# Edits to a helical minibinder against Q9VHN3

The target is the protein with UniProt accession Q9VHN3. Its site combines hydrophobic strand residues with loops bearing aromatic and charged side chains.

Target sequence: MDPDDDLVLENEAEEIERLQLPEELKKPIDPEEEDERVARIEFNCSGCEMHEMVHYFGRKPPFALGVIYPEDNYVMRDPFQPPPPRWQSKPEYYIAMGTKCSICSKTVCKDPGCSFYYTASFCLPCGKEELKNWPPEAQARIRKQMSVSQGRQT

Starting binder, 83 residues: SDEDLQKLEEQIERLEQRLREIKEQLERGDKETVEKLLDMLYEIFELAMKIAKETGDPEMLWKLFDLLFRAYRLLKQAKRMEE

All structures here are computed, so every effect on binding is a prediction rather than a measurement.

The binder engages through its second and third helices. Its Leu38, Leu41 and Leu75 gather around target Phe80, while its Phe69 and Tyr72 cover a patch including target Met50, Ile95 and Met97. Binder Asp66, Arg73 and Lys76 form salt bridges with target Lys110, Asp111 and Glu52, respectively. Each step modifies the incumbent, the best design so far.

## Step 1: Tyr42 to Phe and Asp66 to Glu

Together, these edits are predicted to strengthen binding. On helix 2, Tyr42 only grazes target Gln81 and Tyr93, whereas Phe42 rests against Tyr93. On helix 3, the longer Glu66 trades the salt bridge with target Lys110 for contact with Pro112. Binder Trp62 also gains a hydrogen bond to target Ser121. Neither edit can be credited alone, and both pass into the new incumbent.

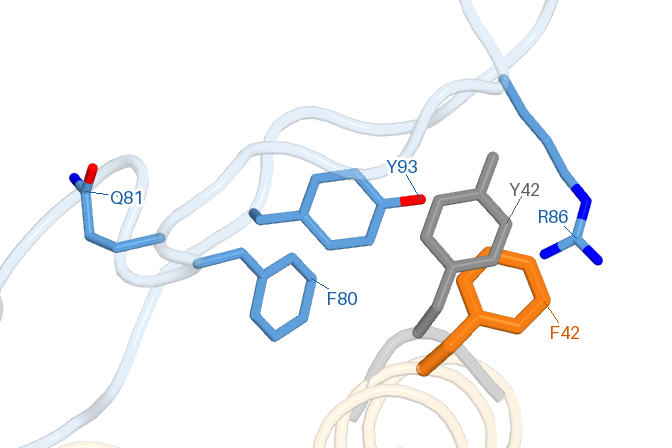
Tyr42 to Phe, with the old side chain gray, the new one orange, and target Phe80, Gln81, Arg86 and Tyr93 blue. Each close-up shows one of several predicted models, with close polar atoms joined by dashes; only those that persist from model to model count as bonds in the text.

## Step 2: Phe42 to Tyr and Ala52 to Met

Predicted binding is essentially unchanged by this pair. The restored hydroxyl lets Tyr42 hydrogen-bond to target Asp78, and Met52, also on helix 2, lies against target Val67, which alanine scarcely reaches. These added contacts bring no evident benefit, and the incumbent stays.

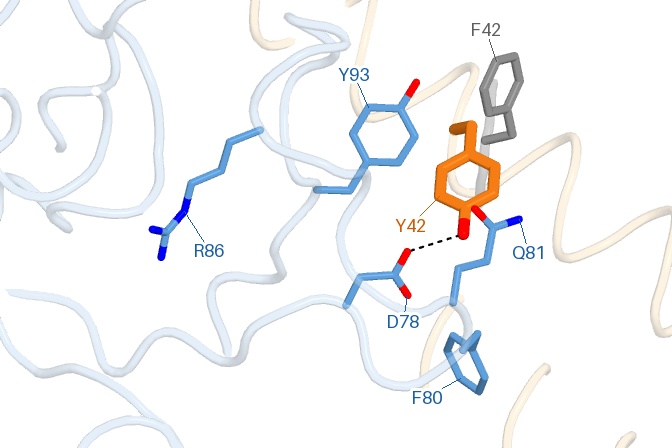
Phe42 to Tyr beside target Asp78, Gln81 and Tyr93.

## Step 3: Phe42 to Tyr and Glu46 to Gln

The two edits are predicted to leave binding about the same. Either ring at position 42 leans on target Tyr93. Glu46, on helix 2, has no stable partner, and neutral Gln46 merely brushes target Leu7. Neither edit is kept.

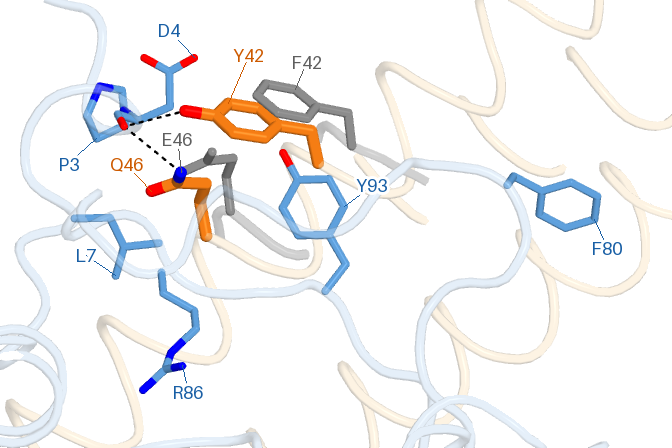
Phe42 to Tyr and Glu46 to Gln, with target Leu7, Phe80 and Tyr93.

## Step 4: Phe42 to Tyr and Lys53 to Tyr

This combination is predicted to strengthen binding and becomes the incumbent. Tyr42 keeps the contact with target Tyr93 and adds hydrogen bonds to Asp78 and Gln81, which a phenylalanine ring cannot supply. On helix 2, Tyr53 skims target Leu65, where lysine has no lasting contact. The hydrogen bonds may help, but Tyr42 brings no gain in steps 2 and 3, so the cause remains uncertain.

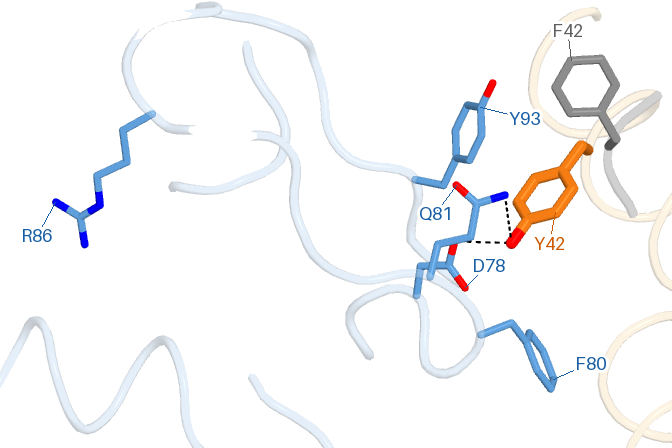
Phe42 to Tyr among target Asp78, Phe80, Gln81 and Tyr93.

## Step 5: Tyr53 to Lys and Trp62 to Phe

These edits are predicted to weaken binding slightly and are dropped. On helix 3, Trp62 lies against target Tyr117 and Ser121; the smaller Phe62 keeps Tyr117 but exchanges Ser121 for Pro70. Lys53 gives up the faint touch on target Leu65. Either change could account for the small cost.

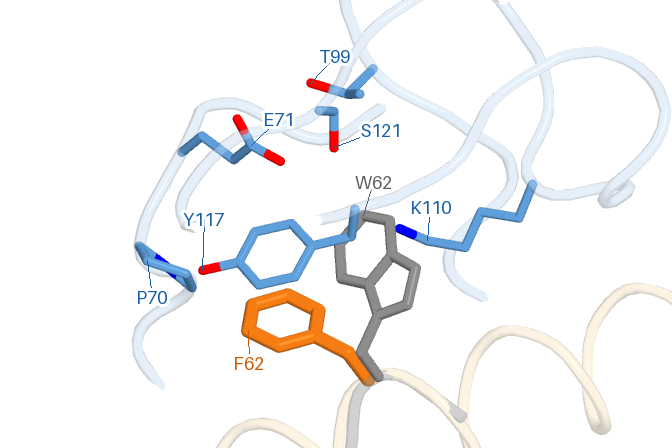
Trp62 to Phe near target Pro70, Tyr117 and Ser121.

## Step 6: Leu38 to Phe and Tyr53 to Lys

No appreciable change in binding is predicted for this pair. Phe38, on helix 2, meets target Phe80 as leucine does, and Lys53 again lacks a partner. Elsewhere, binder Met49 gains contact with target Tyr94, while binder Tyr42 loses its hydrogen bond to target Asp78. Gains and losses may cancel, and the incumbent stands.

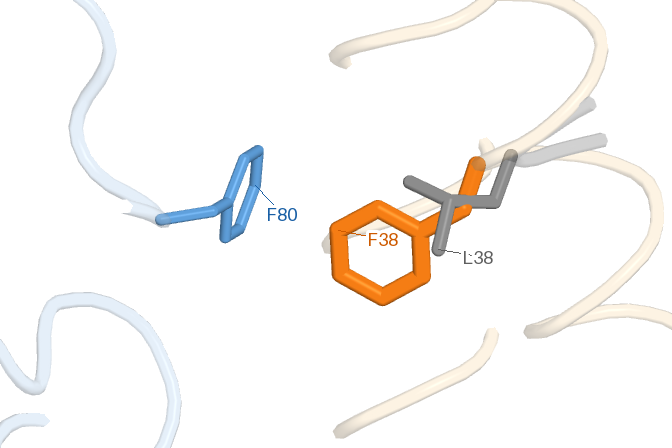
Leu38 to Phe beside target Phe80.

## Step 7: Tyr53 to Lys and Glu66 to Trp

This pair is predicted to weaken binding greatly and is discarded. The binder can no longer be placed reliably on the target, so its new contacts are unknown. Because Lys53 accompanies little or no loss in steps 5 and 6, suspicion falls on Trp66, whose bulky indole may not fit where glutamate meets target Pro112.

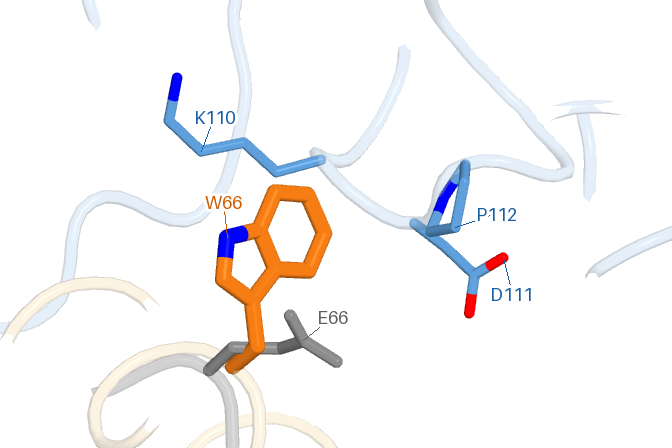
Glu66 to Trp, with the old binder overlaid on the new pose, near target Lys110, Asp111 and Pro112.

## Step 8: Glu46 to Trp

Alone, Glu46 to Trp leaves predicted binding much as it is. In this incumbent, Glu46 hydrogen-bonds to target Tyr93, whereas Trp46 finds no steady partner. That bond may be dispensable, or its loss may be offset by new packing of binder Phe45, Met49 and Ala52. The edit is not retained.

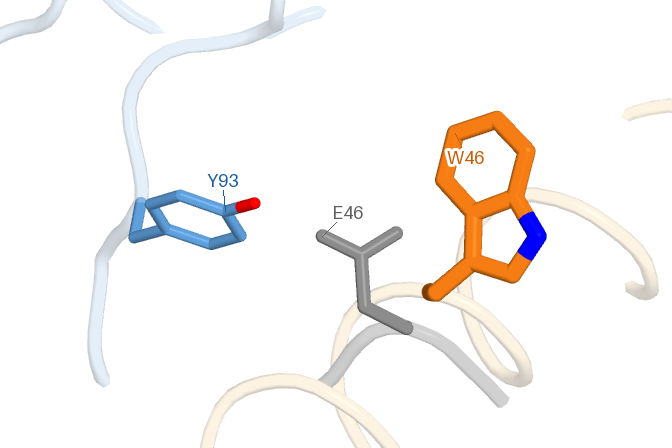
Glu46 to Trp beside target Tyr93.

## Step 9: Tyr53 to Lys and Glu66 to Gln

Jointly, these edits are predicted to strengthen binding slightly, and both carry forward. Glu66 touches target Pro112, but Gln66 lies along target Lys110 and hydrogen-bonds to its backbone. An amide can donate a hydrogen bond where a carboxylate cannot, which plausibly explains the gain. Lys53 again loses the light contact with target Leu65, and its contribution is not separated here.

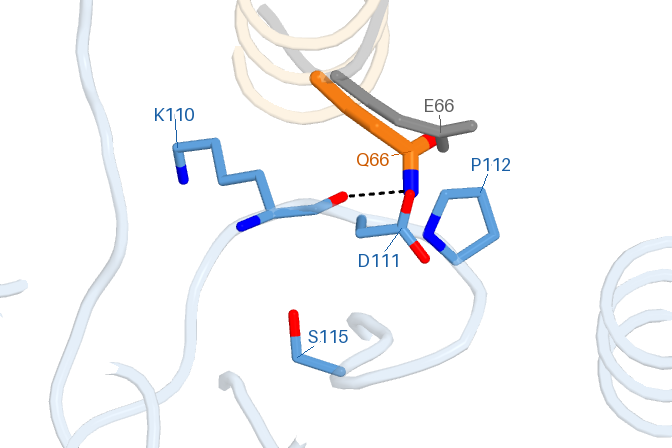
Glu66 to Gln with target Lys110, Asp111, Pro112 and Ser115.

## Step 10: Lys76 to Arg and Gln77 to Arg

With both arginines on helix 3, binding is predicted to hold level. Arg76 touches target Pro79 instead of forming lysine's salt bridge with Glu52, so preserving charge does not preserve the pairing. Position 77 has no persistent contact either way. New hydrogen bonds from binder Lys23 to the target's C-terminal backbone may compensate. The incumbent remains.

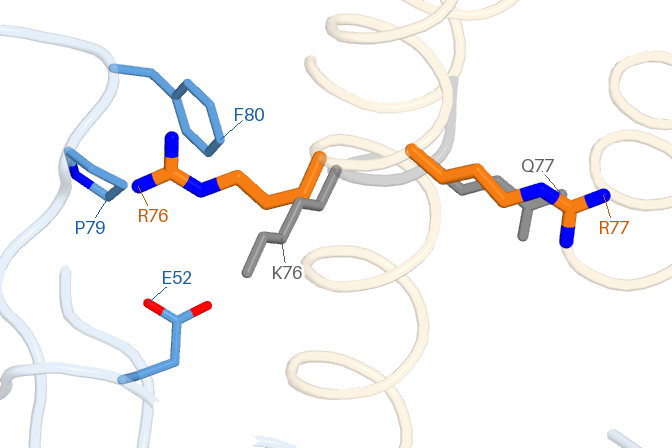
Lys76 to Arg and Gln77 to Arg, with target Glu52, Pro79 and Phe80.

## Step 11: Trp62 to Met and Gln66 to Glu

These edits have little predicted effect on binding and are not adopted. Met62 loses tryptophan's contacts with target Phe116 and Ser121 but keeps Tyr117 and adds Pro70, suggesting that a flexible hydrophobic chain can serve here. Glu66 leaves the backbone of target Lys110 for Pro112.

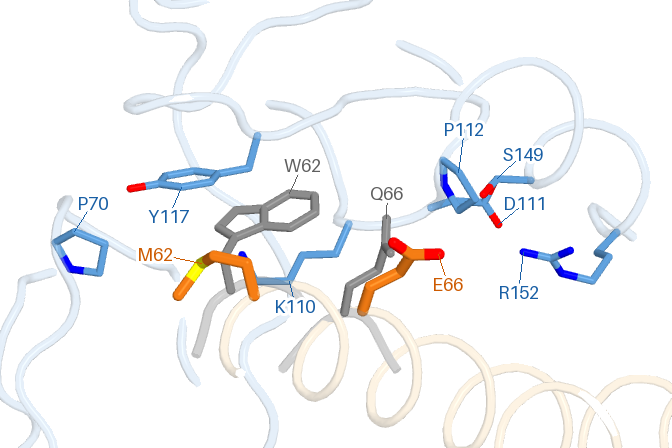
Trp62 to Met and Gln66 to Glu, with target Pro70, Lys110, Pro112 and Tyr117.

## Step 12: Lys63 to Trp and Gln66 to Glu

The pair is predicted to weaken binding, so the incumbent stays. Neither lysine nor tryptophan at position 63, on helix 3, holds a target contact. Glu66 forfeits the backbone hydrogen bond to target Lys110, and binder Trp62 loses its bond to target Ser121. Both bonds also vanish without penalty in step 11, so they explain the result incompletely.

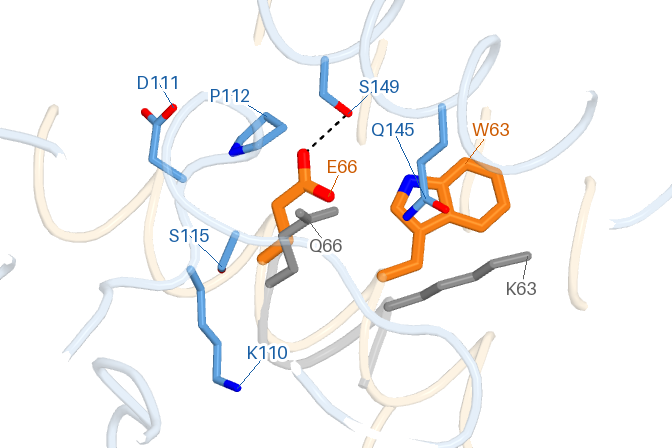
Gln66 to Glu and Lys63 to Trp, with target Lys110, Asp111 and Pro112.

## Step 13: Tyr42 to Trp and Gln66 to Glu

Binding is predicted to weaken with these edits, and neither is kept. Trp42 contacts target Pro91 and Tyr93 but lacks tyrosine's hydrogen bonds to Asp78 and Gln81. Binder Leu38 and Leu41 also lose target Phe80, suggesting that the larger ring unsettles neighboring packing. The shift of Glu66 from target Lys110 to Pro112 may add to the cost.

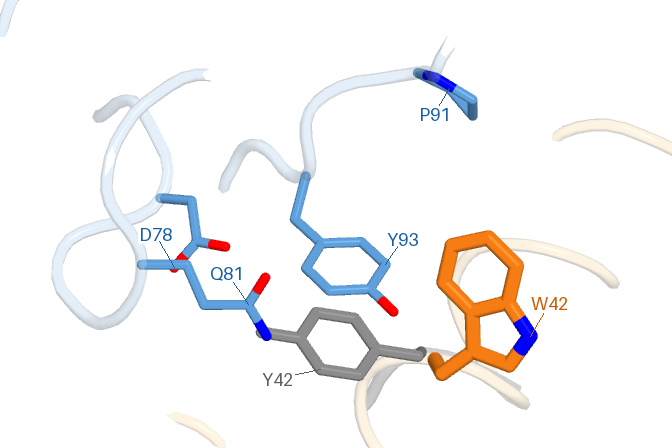
Tyr42 to Trp among target Asp78, Gln81, Pro91 and Tyr93.

## Step 14: Lys63 to Tyr and Gln66 to Glu

This combination is predicted to weaken binding and is set aside. Tyr63, like lysine, has no stable partner, and Glu66 again exchanges target Lys110 for Pro112. As in step 12, removing a positive charge while adding a negative one nearby may be unfavorable, although the contacts reveal no role for Lys63.

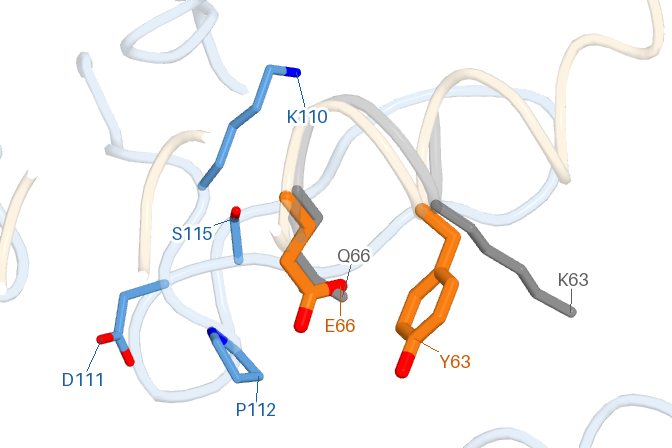
Gln66 to Glu and Lys63 to Tyr, with target Lys110, Pro112 and Ser115.

## The final design

The best design overall is the incumbent from step 9: SDEDLQKLEEQIERLEQRLREIKEQLERGDKETVEKLLDMLYEIFELAMKIAKETGDPEMLWKLFQLLFRAYRLLKQAKRMEE

It is predicted to bind far more strongly than the start, with moderate confidence in the modeled interface. Positions 42 and 53 have returned to their original residues, leaving Asp66 to Gln as the only net edit.

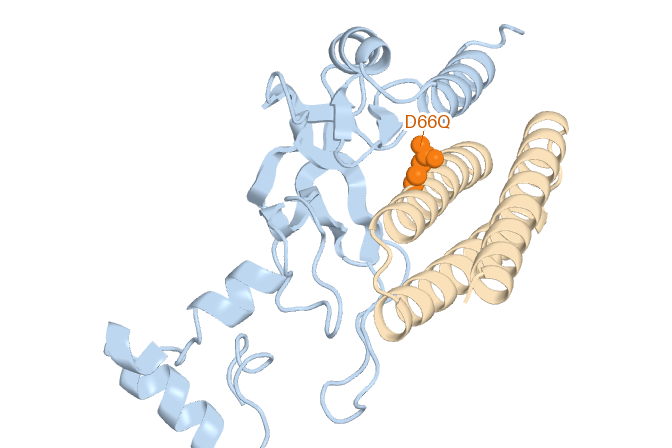
The final complex, with the target pale blue, the binder pale orange, and the side chain changed by Asp66 to Gln as orange spheres.

## What the target wants

The predictions favor a hydrophobic face on helices 2 and 3. Binder Leu38, Leu41 and Leu75 surround target Phe80, binder Phe45 and Phe65 meet target Tyr94, and binder Phe69 and Tyr72 cover the patch around target Met97. Binder Arg73 and Lys76 pair with target Asp111 and Glu52. Most of these positions are never edited, so their importance is inferred from contacts.

The clearest preference is for glutamine at binder position 66, a neutral amide that reaches the backbone of target Lys110. Tyrosine suits position 42, combining packing on target Tyr93 with polar contacts, although phenylalanine also serves. Position 62 takes a hydrophobic side chain against target Tyr117, with tryptophan retained and methionine apparently tolerated. Added bulk at 38, 46 or 52 shows no benefit. On the evidence of paired edits, the predictions disfavor tryptophan at 42, aromatic replacements for Lys63 and, above all, tryptophan at 66.